User: The target is a DUF4397 domain-containing protein from Bacteroidota.

Target sequence: MKKLVRKFSFLALALVGLVSCDEKDNETPKSPTVMVFTTAEDVDAKLAGFRSTLGDSLNTKPGKTSGRREVNWDAVPATFTNTNTFPFDFFNSPDPTLPAGRKRGILFNHPGATFRISDTNFNDVDPSYSTQFATFSPAKTFATISSTVTEVTFKVPGTNQDAFVKGFGAIFSDVDLPSSTTMEFFNGDKSLGIYPVKPRSGASSFSFLGVYFPDDKVTSVKIHAGNAKIAAGSTDTATYDVVVMDDFLYNEPIANTNQ

Starting minibinder sequence: MSLALQKSKMRRVINIDYYLFMDDEEEKKALKKVVDKLSEKSLKKFTKEFLKIVQEVWSMTGLNEKKLKKIKKLFEKLIKKFEGLAEEDEE

Here is the predicted structure of the unmutated complex.
């Protein structure tokens, strides 16, 4: 659309020449408005680039102002594993008596949603899943069970203060259809776009998508993981795609105090 | 399939989850020294035992100094258990 508009914009006197004269300034260095990191093959190499963009420092405690955070599911306790009871706020609570390692500033607060951590590749839900899904970081994976949608929001780690990140990425297992799996990024109610996750490459079980916005704030991410729920008898077909997730990556959540 | 890549993934899991509640720099150095010397087989065993301790910690509520000292002792015992294996694996 922009290229077509540029092709015809010399005819339209578009934007009165004062507001949208980007063609005049195309020679000056401009920051990218979005940086997309995606692959279905060499996920580890793409992750290295995304990690560098998010921040070189891996933050492990509250009270940081830069760097990145990562979530893998391997340390989730047995009481929350292989059940539909994983708490939406497991990775962020202001309760000072909870371990600092759980205070990562990420929440899955989706009305009516239920979440499952699995160490069996969801085999106890449907036996066919154990040969369908794989773990990227050893042993445990994540899915929303009640829906194919997972909504992610951010807080300043260890607090109830609303926060933003500038980028978010996730590893997906068994993306088979080109349109089944997406992430939509938001600044408040404003969509920053919908980004597709590539289908896996046959020899690999994994796909990666990470998106970074140098000039914007991400207050939430809506993840569509496949187009069919995790349930008994819910298996892949030519039109159904069942997808689960592993690692999440994002930069340090920063207080969203200036509107 | 790279052996170095598999060891790197296991170290990252350990780094993410261990350093989240340990702030003693001497203990961090001791952990790193053991983990860096372990063979892949020994590192898998270490990672499994390490994660059991972390999972127990993350199930706790009402953390206080007494509970934190108990947790520290569990990690110290784990590190000592694998120090001997780290020397054998390197040789």

All structures and changes in binding here are computed, not measured.

Does I16N make the binder less sticky toward the target?

Model: No, it is predicted to become stickier. In the binder's first helix, Ile16 only rests against the target's Leu58 and Glu70. Asn16 keeps both contacts and adds hydrogen bonds to the Glu70 backbone and Arg104. An amide can both donate and accept hydrogen bonds, which probably suits this polar patch. This design becomes the template for further substitutions.

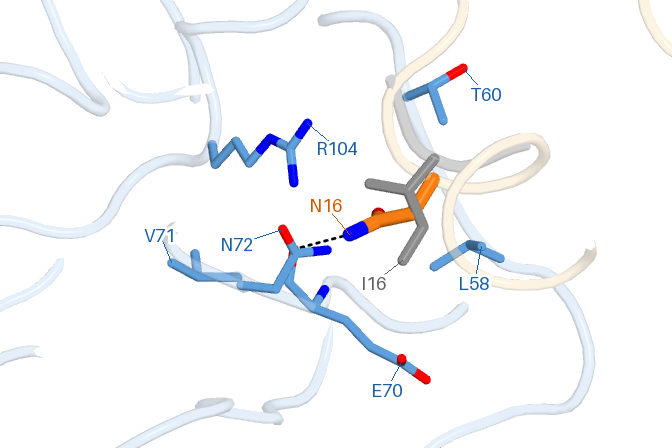
I16N, with the old side chain gray, the new one orange, and target residues including Glu70 and Arg104 blue. These views use one predicted model apiece and draw its polar contacts as dashes; only those that persist from model to model count as bonds in the text.

User: What is your verdict on V13A: a help, a hindrance, or neither?

Model: A large predicted hindrance. Val13, also in the first helix, lies against the target's Pro138. With alanine, no reliable bound arrangement emerges. Valine's two extra methyl groups may provide important nonpolar contact with the proline ring.

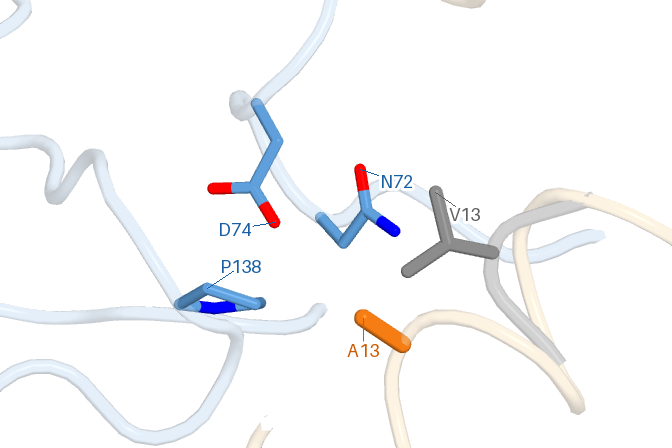
V13A beside the target's Asn72, Asp74 and Pro138.

User: Does N16E undermine what the template already does well?

Model: Yes, it severely undermines predicted binding. Glu16 forms a salt bridge with the target's Arg104 and a hydrogen bond to Asn72, but loses the Leu58 contact and the bond to Glu70's backbone. A carboxylate cannot donate that bond, and its charge may be unwelcome near Glu70. Asn16 stays.

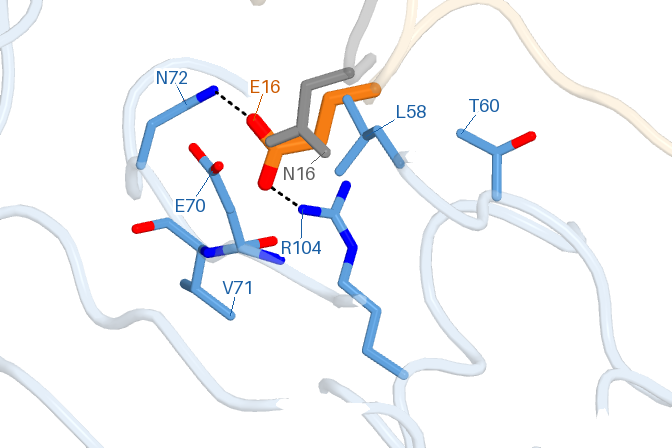
N16E among the target's Glu70, Asn72 and Arg104.

User: Consider L51I. Does it raise, lower, or preserve binding?

Model: It preserves predicted binding. In the binder's third helix, either isomer meets the target's Asp74 and Ala75, so the branching seems to matter little. The template keeps leucine.

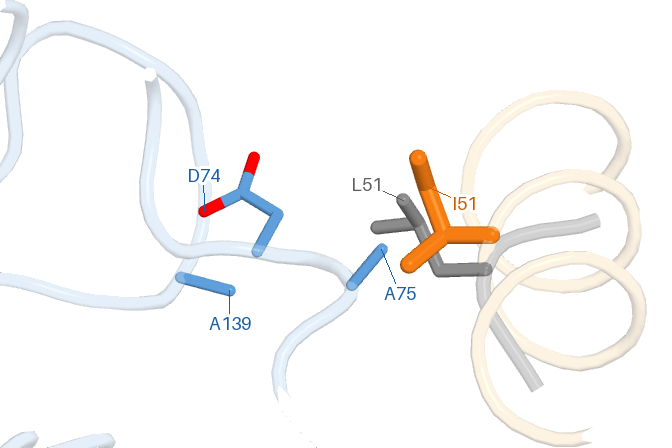
L51I near the target's Asp74 and Ala75.

User: Does L63V make the binder stick better?

Model: Yes, modelled binding improves. Leu63, in a binder loop, touches the target's Pro99 and makes a backbone hydrogen bond with Thr97. Val63 retains both and also nestles against Thr97, while the binder's Tyr19 and Trp58 gain contacts. The shorter side chain may let the loop settle more comfortably. Val63 joins Asn16 in the template.

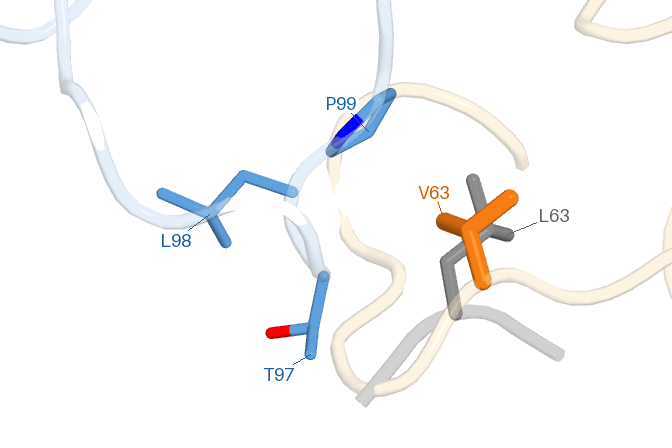
L63V alongside the target's Thr97, Leu98 and Pro99.

User: Does K9R reduce the binder's affinity?

Model: No, it raises the predicted affinity. In the first helix, both lysine and arginine form a salt bridge with the target's Asp44, touch Phe136 and hydrogen-bond to its backbone. Arginine's broad guanidinium group may serve both partners better, though the unchanged contacts cannot establish that. Arg9 is carried forward.

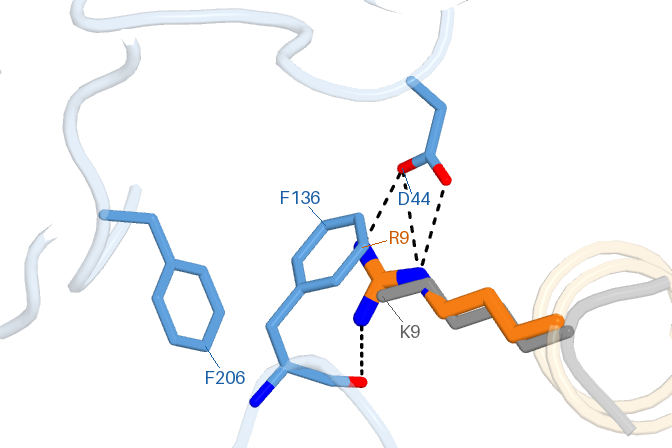
K9R with the target's Asp44 and Phe136.

User: With Q55Y, does the binder become less sticky?

Model: Yes, far less sticky in the prediction. Gln55, in the third helix, hydrogen-bonds to the backbone of the target's Asp74 and sits against Ala75 and Pro77. The tyrosine design cannot be placed on the target with confidence. A rigid ring may fit this loop poorly compared with a flexible amide.

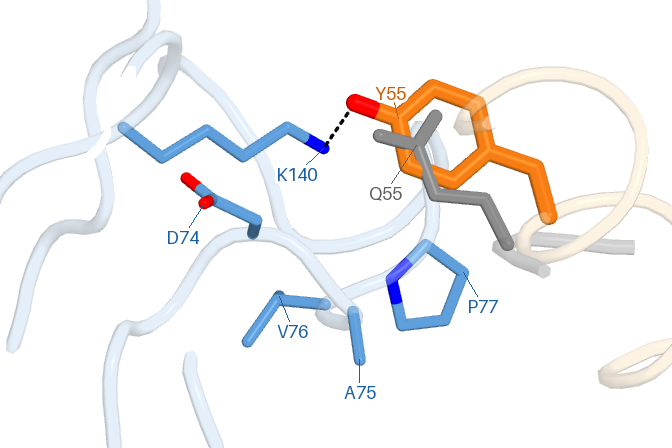
Q55Y by the target's Asp74, Ala75 and Pro77.

User: Is Q55W a help, a hindrance, or neither?

Model: A major hindrance to predicted binding. Trp55 keeps glutamine's contacts and also reaches the target's Lys140, so local contacts do not explain the loss. Elsewhere, the binder's Asn16 loses its hydrogen bond and contact with the target's Glu70, suggesting that the bulk shifts the binder. Gln55 remains.

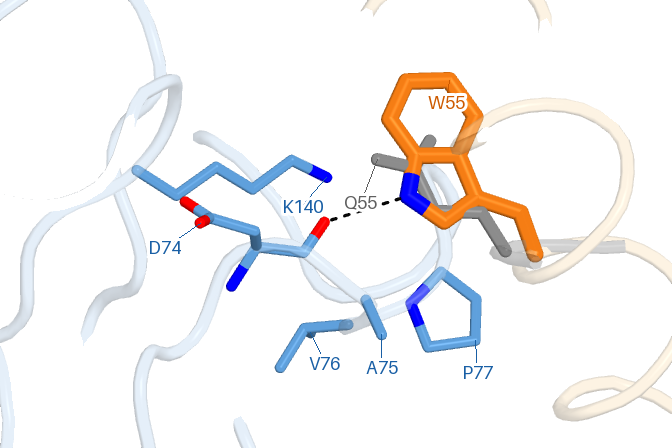
Q55W near the target's Asp74, Pro77 and Lys140.

User: Does L51F undermine the template's hold on the target?

Model: Yes, it weakens the computed binding. In the current template, Leu51 touches only the target's Asp74. Phe51 also reaches Ala75 and Pro138, but the binder's Val13 loses its own contact with Pro138. The ring may displace a more useful interaction, so leucine stays.

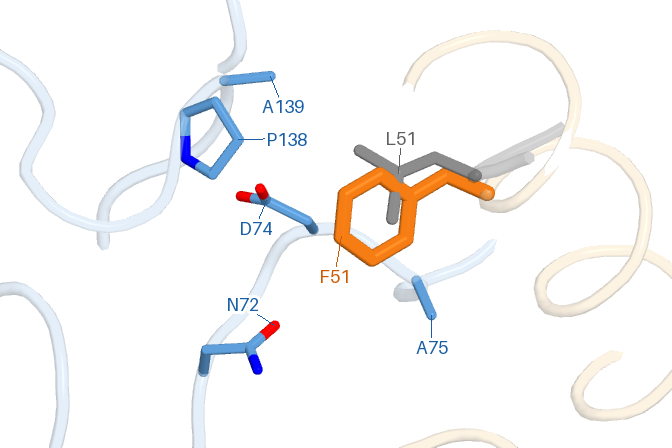
L51F among the target's Asp74, Ala75 and Pro138.

User: Does G62A raise, lower, or preserve binding?

Model: Predicted binding is preserved. The binder's loop residue Gly62 makes a backbone hydrogen bond with the target's Thr97. Ala62 only grazes Thr97, but the binder's Thr61 and Val63 form backbone bonds to it instead, which may compensate. The template is unchanged.

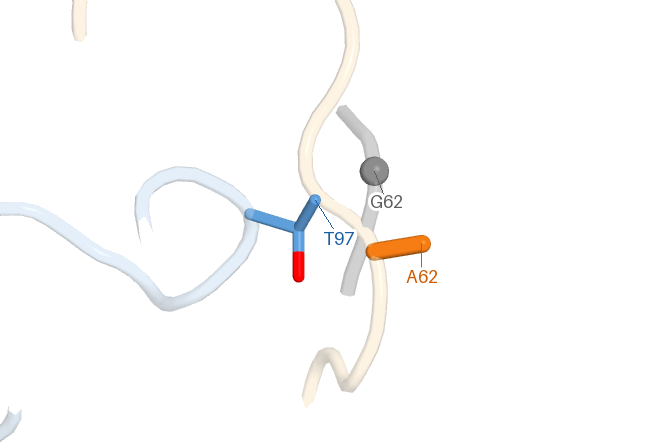
G62A next to the target's Thr97.

User: Would V54L make the binder stick better?

Model: No, predicted binding stays roughly where it is. From the third helix, both valine and leucine contact just the target's Ala75. The added carbon finds no new partner, and Val54 is retained.

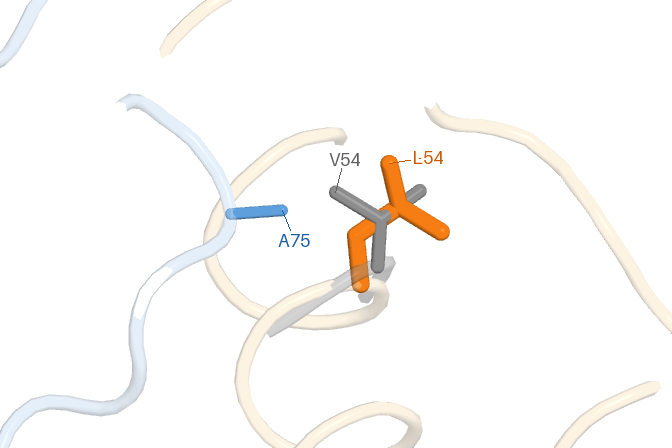
V54L facing the target's Ala75.

User: Does G62L reduce affinity for the target?

Model: No, the expected affinity is about the same. Leu62 leans on the target's Thr97 without glycine's hydrogen bond, and the binder's Thr61 and Val63 again supply backbone bonds. The loop seems able to hold Thr97 in several ways. The template keeps glycine.

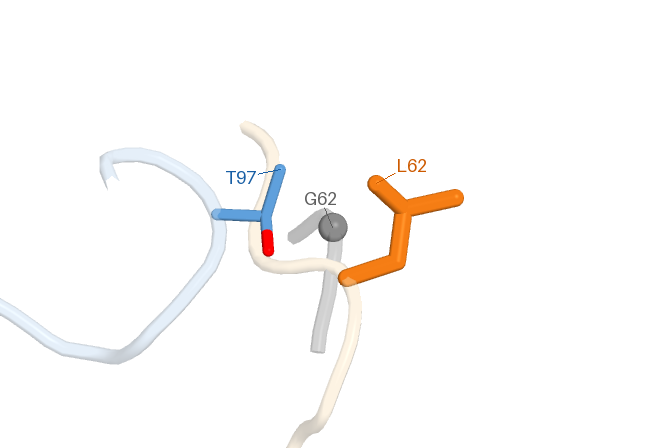
G62L beside the target's Thr97.

User: Does L5N leave the binder less sticky?

Model: No, it is predicted to be about equally sticky. Leu5, early in the first helix, touches the target's Asp44, whereas Asn5 hardly reaches it. That contact apparently contributes little, and the substitution is not adopted.

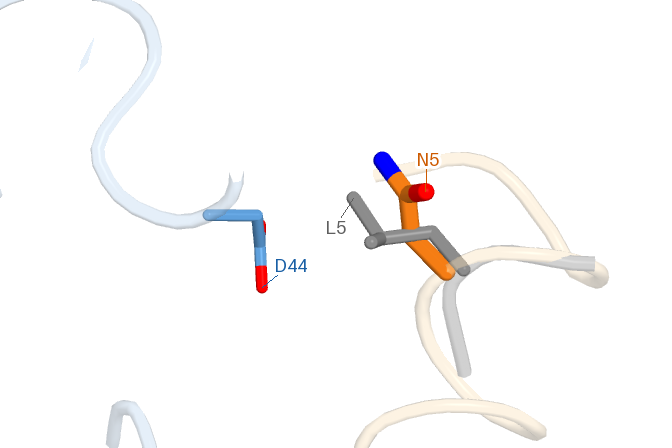
L5N near the target's Asp44.

User: What is your verdict on L5K: help, hindrance, or neither?

Model: Neither, according to the prediction. Lys5 keeps leucine's contact with the target's Asp44 and adds a salt bridge. The binder's Arg9 already pairs with that aspartate, so a second positive charge may add little. Leu5 stays.

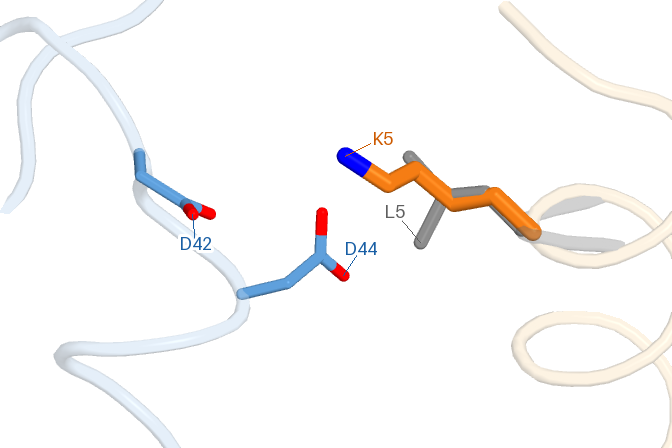
L5K with the target's Asp42 and Asp44.

User: Does R12F undermine what the template does well?

Model: Yes, predicted binding falls sharply. Arg12, in the first helix, touches the target's Arg51 and lies near Arg68. Removing a positive charge there might look attractive, yet phenylalanine yields no dependable complex. The contacts do not explain why, though an aromatic ring may be ill suited to such charged surroundings. Arg12 is retained.

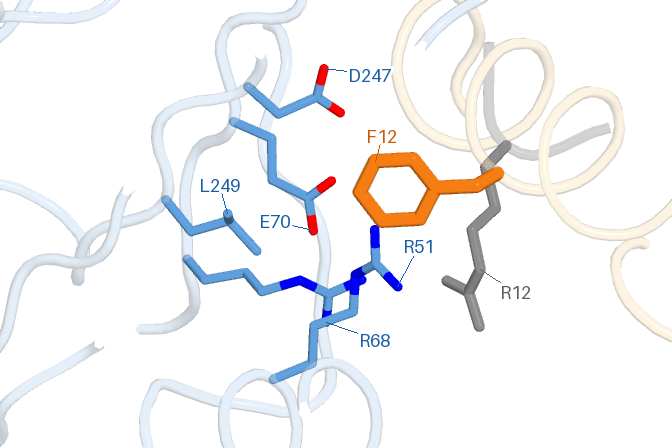
R12F laid onto the template's pose, with the target's Arg51, Arg68, Glu70 and Asp247.

User: Consider R9Y. Does it raise, lower, or preserve binding?

Model: It greatly lowers predicted binding. Tyr9 gives up arginine's links to the target's Asp44 and Phe136, instead hydrogen-bonding to Asp74 and touching Ser137 and Pro138. The binder's Val13 and Asn16 also lose contacts with the target's Pro138 and Glu70, respectively. Since lysine and arginine both bridge Asp44 and Phe136, a long, positive side chain seems important here. Arg9 stays.

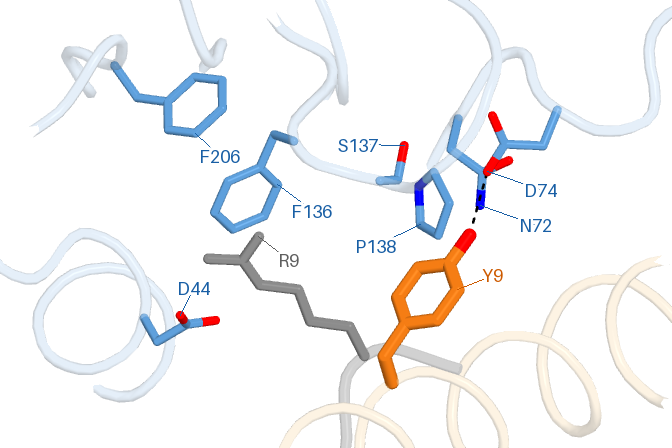
R9Y among the target's Asp44, Asp74, Phe136 and Pro138.

User: Which design is best overall, and what does this target want from a binder?

Model: The best design combines I16N, L63V and K9R, and is predicted to bind far better than the starting one, with a confidently modelled interface.

Final sequence: MSLALQKSRMRRVINNDYYLFMDDEEEKKALKKVVDKLSEKSLKKFTKEFLKIVQEVWSMTGVNEKKLKKIKKLFEKLIKKFEGLAEEDEE

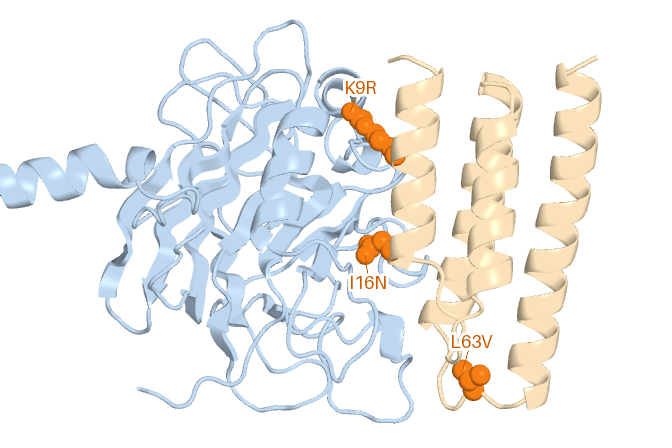
The whole final complex, with the target pale blue, the binder pale orange and the substituted side chains as orange spheres.

In the binder's first helix, the predictions favor arginine at position 9 for the target's Asp44 and Phe136, valine at 13 against Pro138, and a neutral amide at 16 for Glu70's backbone and Arg104. They also favor keeping Arg12 despite its positive neighbors.

In the third helix, they favor glutamine at 55 for the target's Asp74 backbone, and leucine or isoleucine at 51. The binder's Trp58 sits among the target's Pro77, Phe90, Phe91, Arg102 and Arg104 and looks like an anchor, although no substitution tests it. The following loop holds the target's Thr97 through its backbone. Valine is favored over leucine at 63, though its direct contacts are absent from the final model. Binder positions 5, 54 and 62 tolerate the alternatives tried without gaining from them.

The predictions argue against aromatic rings at binder positions 9, 12, 51 and 55, shrinking Val13 to alanine, and placing glutamate at 16. They favor modest changes that preserve the existing fit, since an extra contact or salt bridge does not by itself improve modelled binding.